User: The target is a PilZ domain-containing protein from Microbacteriaceae.

Target sequence: MTTTRPDEIRPDKATPTEPLAYPVPFLFDRSAPPRYRLRNASLETLTGIRFSLLGAGSMPVQAPITLGPGETAEIRIHGNDLARSTVLVVRWHRDNGDEYLWRASF

Starting nanobody, numbered sequentially along its chain: EVKLVESGGGLVQPGGSLRLSCAASGFTVSIDVVGWYRQTPGKQRDLVADINSGGSTFYGDSVKGRFTISRDNTKNTVYLQMNSLKPEDTAVYYCAALVDLDSYRLYWGQGTQVTVSS

Predicted complex (target, then binder):
């Protein structure tokens, strides 16, 4: 009865110290080029949302935006072969003011 | 904890070159992405180039073919070689990185001024 130490006491010690991932809060809808939509799928209001392109393609300069939970932004992005040649870079702030970045493929 | 220090800025004539350095220190986790941004007064920071830990590079259209981003993992340093500089390249240049510790959390350096003027 004293044999239970290996699996009852220590199953999680190797991994509990890793920080919890903050999942990307956006769903990126690519279904209707050149119109693209970015939905805030989180329960937080996200602020200072900014878009940049790396690679080929063009997009109008936009002021930073705010998206409440479930809200969607529409972005017009033009280019040939964006899936192969281009990355959309999304930056935003959470409620605590920290800034985050996600690279979205096409 | 995570510290990014830019250097190599300065005054240069049009057509000239500069090499910016971003030295990273103080981190206990791997850096996933390092990028260069630039900012002129009254405007937002614009993404200039980035490089991931595997060496893949991307550039903004206005600098493609003129600027080259590279990294030296033995020195924890990322470089931006800027050639054929134009007055419109004048800006404060910042490096930025993602650190695995906070997933997608972006950290910034203090900036280095680049001025392209005759």
């Amino acid at each position: 009865m004293t044999t239970t130490r290996p699996d009852e006491i220590r199953p999680d010690k190797a991994t509990p110290t890793e920080p919890l991932a903050y999942p990307v809060p956006f769903l990126f809808d690519r279904s209707a080029p050149p119109r693209y939509r970015l939905r805030n799928a989180s329960l937080e209001t996200l602020t200072g949302i900014r878009f940049s392109l790396l690679g080929a393609g063009s997009m109008p300069v936009q002021a930073p935006i705010t998206l409440g939970p479930g809200e969607t932004a529409e972005i017009r992005i033009h280019g040939n072969d964006l899936a192969r040649s281009t990355v959309l870079v999304v930056r935003w702030h959470r409620d605590n003011g920290d800034e985050y970045l996600w690279r979205a493929s096409f | 904890e995570v510290k990014l220090v830019e250097s190599g800025g300065g005054l240069v004539q049009p057509g000239g070159s500069l090499r910016l350095s971003c030295a990273a220190s103080g981190f206990t986790v791997s850096i996933d992405v390092v990028g260069w941004y630039r900012q002129t007064p009254g405007k937002q920071r614009d993404l200039v180039a980035d490089i991931n830990s595997g060496g893949s590079t991307f550039y903004g259209d206005s600098v493609k073919g003129r600027f080259t981003i590279s990294r030296d993992n033995t020195k924890n340093t990322v470089y931006l070689q800027m050639n054929s500089l134009k007055p419109e390249d004048t800006a404060v240049y910042y490096c930025a990185a993602l650190v695995d510790l906070d997933s997608y959390r972006l950290y910034w350096g203090q900036g280095t001024q680049v001025t392209v003027s005759s």

The structures and binding effects here are model predictions, so experiments might show something different.

What does the binder swap Leu106Ile do?

Reply: Leu106Ile ranks worse than the starting design. In CDR3, Leu106 rests against the target's Arg91, Glu99 and Leu101 and shares a backbone hydrogen bond with Glu99. The variant has no reliable pose, but isoleucine branches closer to the backbone and may fit this spot less comfortably.

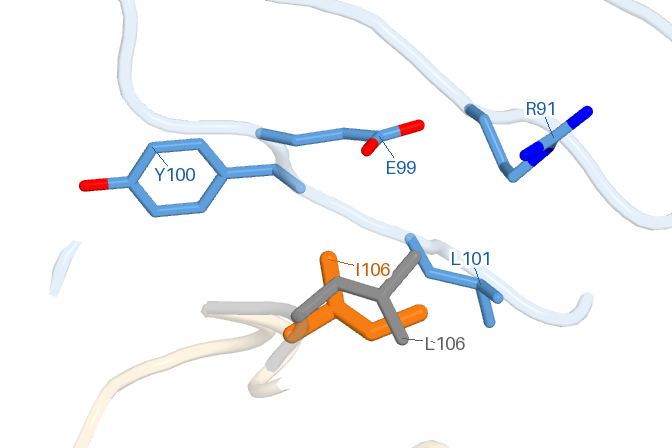
Leu106Ile, with the old side chain in gray, the new one in orange, and target Arg91, Glu99, Tyr100 and Leu101 in blue. Each close-up shows one of several predicted models, with close polar atoms joined by dashes; the discussion ignores those that don't recur across predictions.

User: What about Asp50Phe in CDR2?

Reply: Asp50Phe is predicted to destabilize the complex severely. The binder's Asp50 forms a salt bridge with target Arg103, which an uncharged ring cannot do. Losing that pairing is a likely cause, although the variant's placement is uncertain.

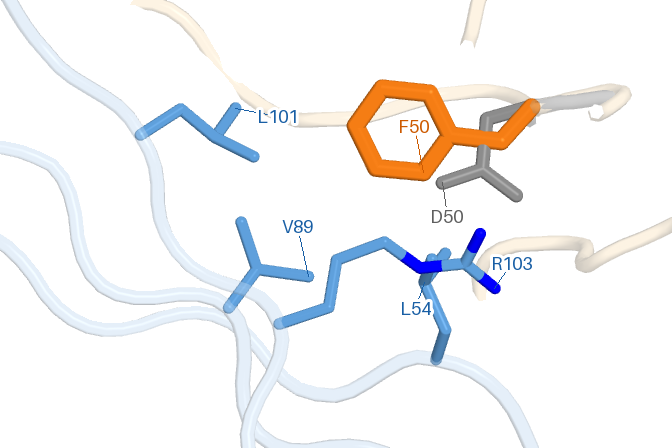
Asp50Phe laid onto the starting pose, with target Leu54, Val89, Leu101 and Arg103.

User: How does Tyr104Val fare in CDR3?

Reply: Tyr104Val is a far poorer predicted binder than the start. Tyr104 lies against the target's Val24 and Trp102, while its backbone hydrogen-bonds to that of target Leu101. No dependable pose emerges for the variant; valine may be too short to cover the same surface.

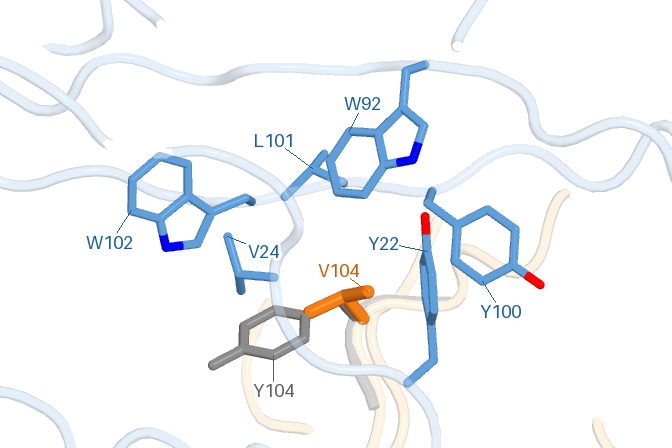
Tyr104Val among target residues including Val24, Leu101 and Trp102.

User: And Arg105Gln, next door?

Reply: Arg105Gln ranks far worse. The binder's arginine leans on target Asp98 and Tyr100 and makes a salt bridge with Asp98. Glutamine's contacts are unclear, but it is neutral, which suggests that the positive charge matters.

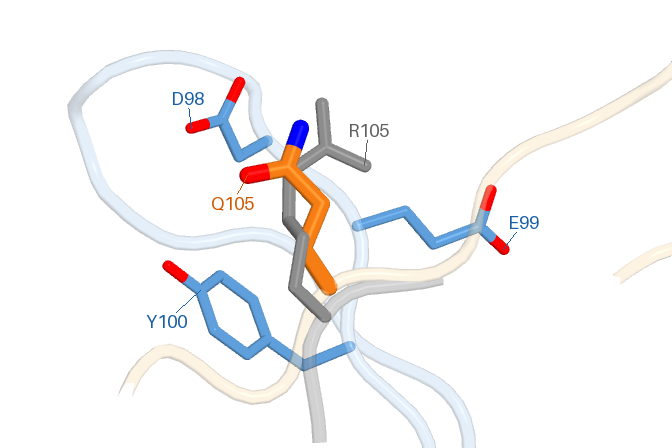
Arg105Gln overlaid on the starting pose, beside target Asp98, Glu99 and Tyr100.

User: What happens with Phe58Thr in CDR2?

Reply: Phe58Thr is predicted to diminish binding. Phe58 covers a hydrophobic patch formed by the target's Leu54 and Val87. The variant cannot be placed with confidence, though a small, partly polar threonine would plausibly bury less of that patch.

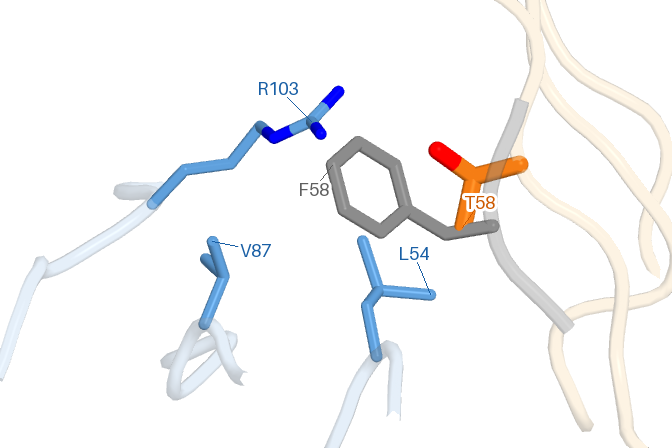
Phe58Thr with target Leu54, Val87 and Arg103.

User: What does Tyr104Phe do?

Reply: Tyr104Phe ranks worse than the start and has no trustworthy pose. The drop is smaller than with valine, consistent with a ring being useful against target Val24 and Trp102. The hydroxyl seems to help too, but the contacts do not show why, since Tyr104's hydrogen bond uses its backbone.

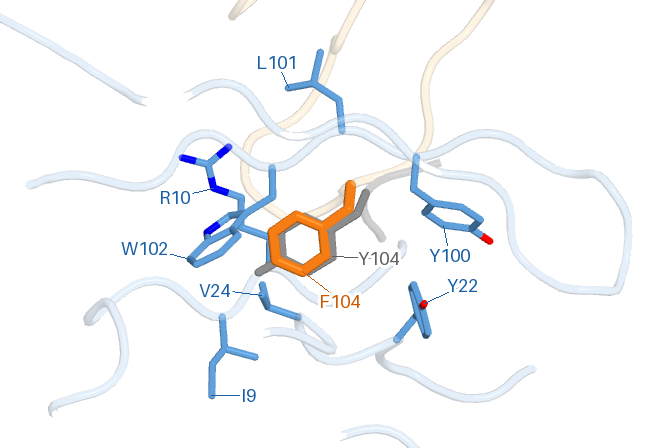
Tyr104Phe with target residues including Tyr22, Val24, Leu101 and Trp102.

User: How about Ser103Glu in CDR3?

Reply: Ser103Glu is a poorer predicted binder. The binder's Ser103 only grazes target Tyr22 and Tyr100. A longer, charged side chain may be awkward there, but without a firm pose that remains a guess.

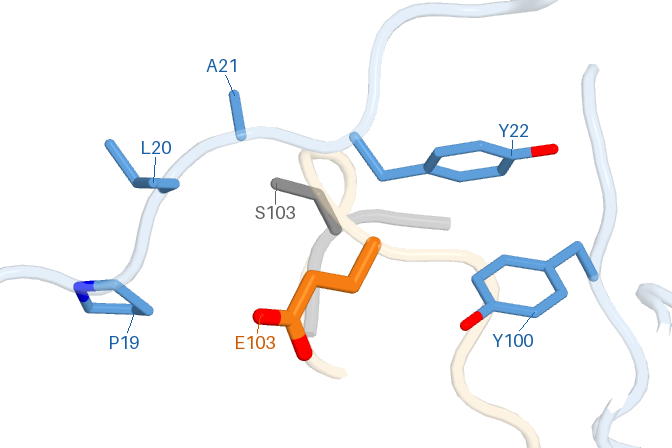
Ser103Glu superimposed on the starting pose, near target Ala21, Tyr22 and Tyr100.

User: And Asp50Glu?

Reply: Asp50Glu is predicted to diminish binding sharply, so the starting design is still the current lead. Glutamate keeps the charge that pairs with target Arg103, yet the variant finds no convincing pose. The site appears to need aspartate's shorter reach as well as its charge.

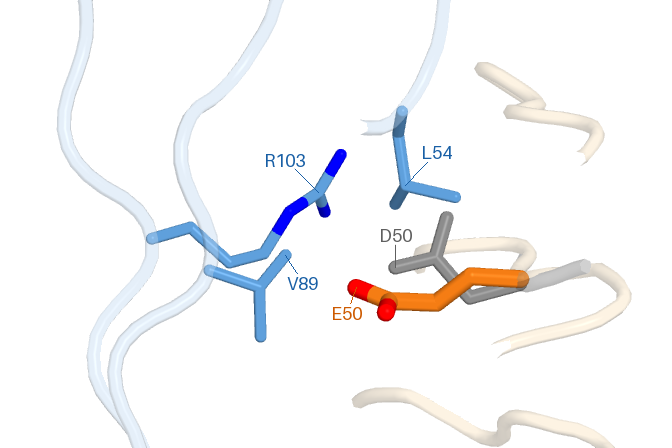
Asp50Glu laid onto the starting pose, with target Leu54, Val89 and Arg103.

User: What comes of Arg105Lys?

Reply: Arg105Lys is predicted to stabilize the complex and becomes the current lead. Lysine retains the salt bridge with target Asp98 and the packing against Asp98 and Tyr100. Elsewhere, binder Val33 gains contact with target Arg103, and binder Asp102 gains a backbone hydrogen bond with target Tyr22. The slimmer cation may let the loops settle more favorably.

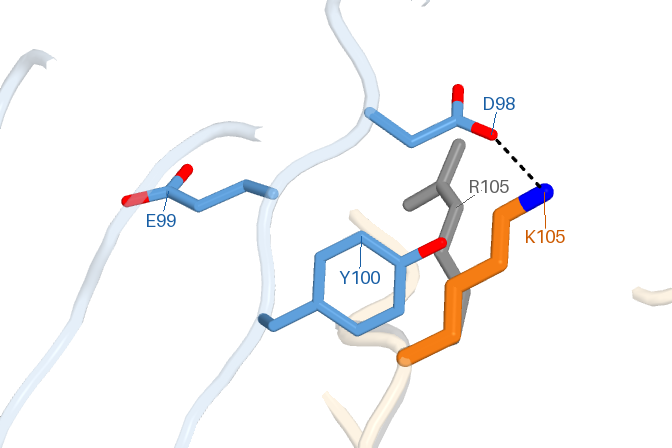
Arg105Lys beside target Asp98, Glu99 and Tyr100.

User: From there, what does Lys105Phe do?

Reply: Lys105Phe ranks far worse than the current lead. Its pose is unresolved, and although a ring could in principle lie against target Tyr100, it cannot make the salt bridge with Asp98. As with glutamine, the missing charge is the probable problem.

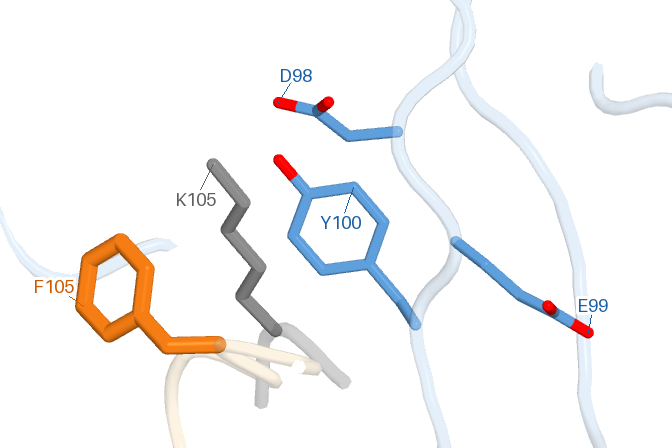
Lys105Phe overlaid on the earlier design's pose, with target Asp98, Glu99 and Tyr100.

User: What about Ser103Glu with Lys105 in place?

Reply: Ser103Glu is again predicted to destabilize the complex. Where serine brushes target Tyr22 and Tyr100, glutamate makes no lasting contact. Target Arg103 gains packing with binder Val34 and Asp50 and a hydrogen bond to the backbone of binder Ile51. However, the binder's Val33 contact and Asp102 hydrogen bond both disappear, so the rearrangement looks like a poor trade.

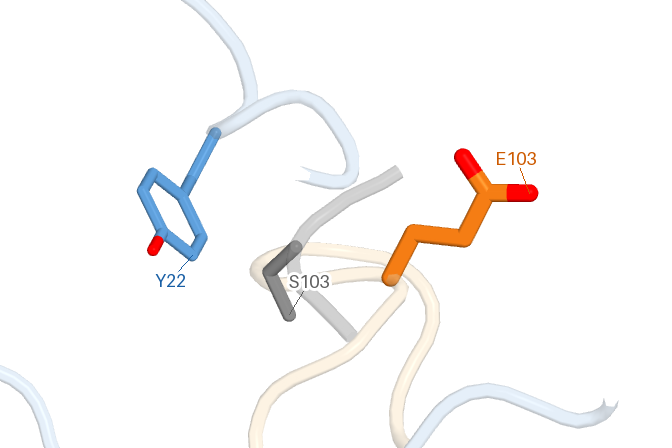
Ser103Glu with target Tyr22.

User: How does Phe58Leu fare?

Reply: Phe58Leu is predicted to boost binding greatly, and it joins Arg105Lys in the current lead. Leucine touches the same target residues as phenylalanine, Leu54 and Val87, while the binder's framework Trp108 gains contact with target Arg91. Taken with the threonine result, this suggests that the patch wants a sizeable hydrophobic group, and that leucine's shape suits it better than a flat ring.

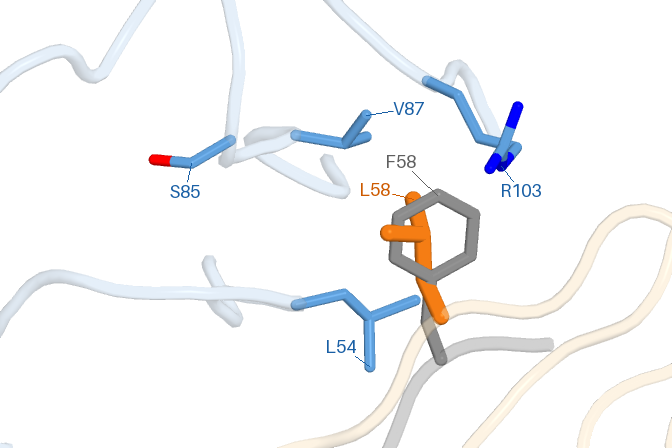
Phe58Leu with target Leu54, Ser85, Val87 and Arg103.

User: What does Asp32Asn do in CDR1?

Reply: Asp32Asn is a far poorer predicted binder than the current lead. Asp32 has no consistent contact with the target and the variant has no reliable pose, so the contacts leave this unexplained. An effect on the loop's shape or the binder's overall charge is possible.

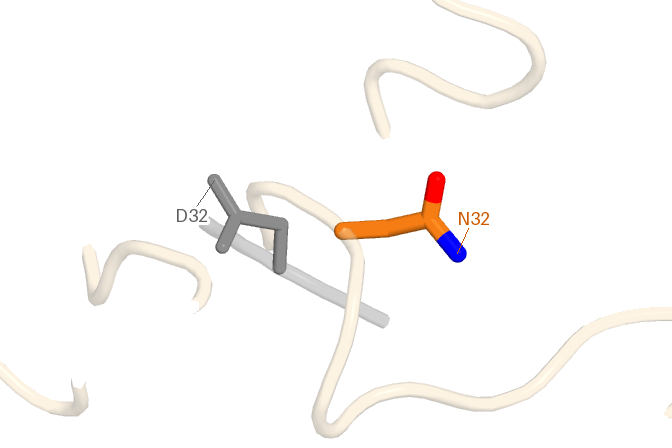
Asp32Asn, with no target residue close enough to be drawn.

User: And its neighbor, Ile31Leu?

Reply: Ile31Leu ranks better and is carried into the current lead. Neither side chain steadily touches the target. Two hydrogen bonds are even lost, from binder Gln44 to the backbone of target Gln62 and between the backbones of binder Asp102 and target Tyr22. The contacts do not account for the gain, which might come from packing within the nanobody.

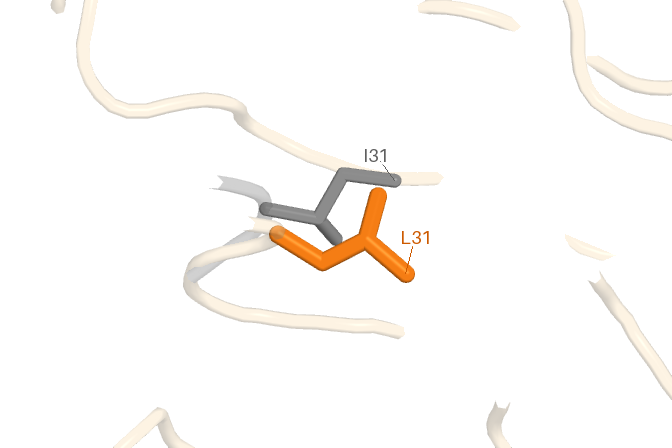
Ile31Leu, with no target residue near enough to show.

User: What happens with Leu58Arg?

Reply: Leu58Arg is predicted to destabilize the complex severely. Arginine still lies against target Leu54 and Val87 and adds a hydrogen bond to the backbone of target Ser85, but it brings a positive charge close to target Arg103. That repulsion, along with placing a charge on a hydrophobic patch, probably outweighs the extra bond.

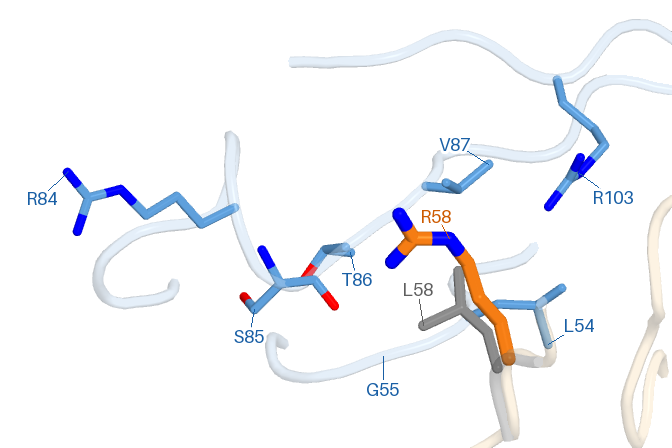
Leu58Arg among target residues including Leu54, Ser85, Val87 and Arg103.

User: How about Asp50Ser?

Reply: Asp50Ser ranks far worse. In the current lead, Asp50 nestles against target Leu54 and Arg103 and keeps its salt bridge with the latter. The variant's pose is uncertain, but a small, neutral serine cannot supply the charge pairing, which likely explains the drop.

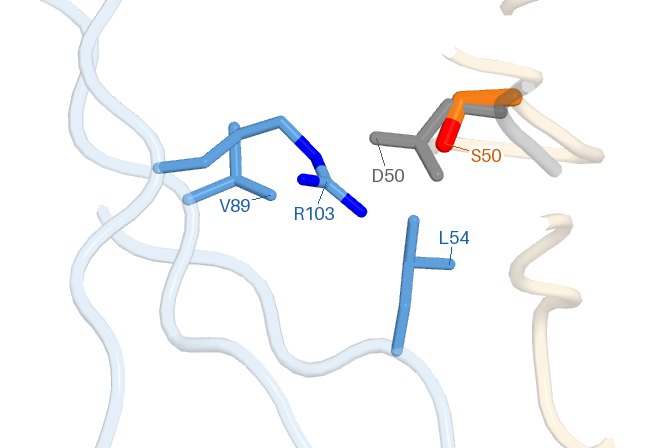
Asp50Ser laid onto the earlier design's pose, with target Leu54, Val89 and Arg103.

User: Which design is best overall?

Reply: Ile31Leu + Phe58Leu + Arg105Lys is the best, a far better predicted binder than the start, with a confidently modelled interface.

Final sequence: EVKLVESGGGLVQPGGSLRLSCAASGFTVSLDVVGWYRQTPGKQRDLVADINSGGSTLYGDSVKGRFTISRDNTKNTVYLQMNSLKPEDTAVYYCAALVDLDSYKLYWGQGTQVTVSS

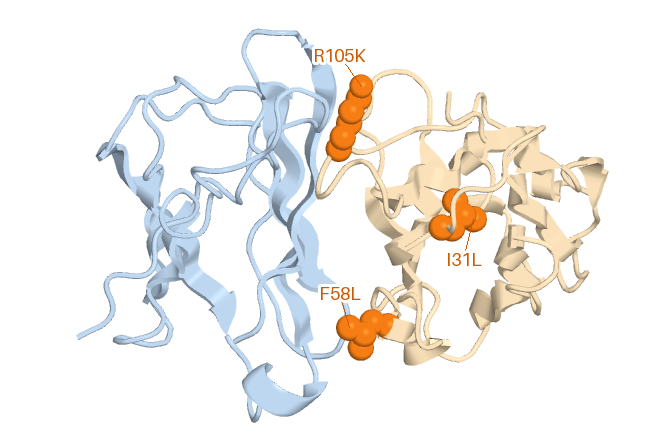
The whole final complex, with the target in pale blue, the binder in pale orange, and the side chains of Ile31Leu + Phe58Leu + Arg105Lys as orange spheres.

User: What does this target want from a binder?

Reply: The predictions favor a CDR3 that pairs with a target strand, with backbone hydrogen bonds from binder Tyr104 to target Leu101 and from binder Leu106 to target Glu99. Tyrosine is preferred over phenylalanine or valine at 104, and leucine over isoleucine at 106. The framework contributes too, though no swap tests it: binder Tyr37 and Trp108 meet target Arg91, binder Gln44 hydrogen-bonds to target Arg50, and binder Leu47 covers target Ser52, Leu54 and Val89.

They also favor two salt bridges with particular side chains: aspartate at binder position 50 for target Arg103, and a cation at 105, preferably lysine, for target Asp98. Leucine is the best of the residues tried at binder position 58, over the target's Leu54 and Val87. In CDR1, Leu31 and Asp32 are preferred despite making no steady target contact.

The predictions argue against neutralizing either salt bridge, lengthening Asp50, putting threonine or arginine at binder position 58, or placing glutamate at binder position 103.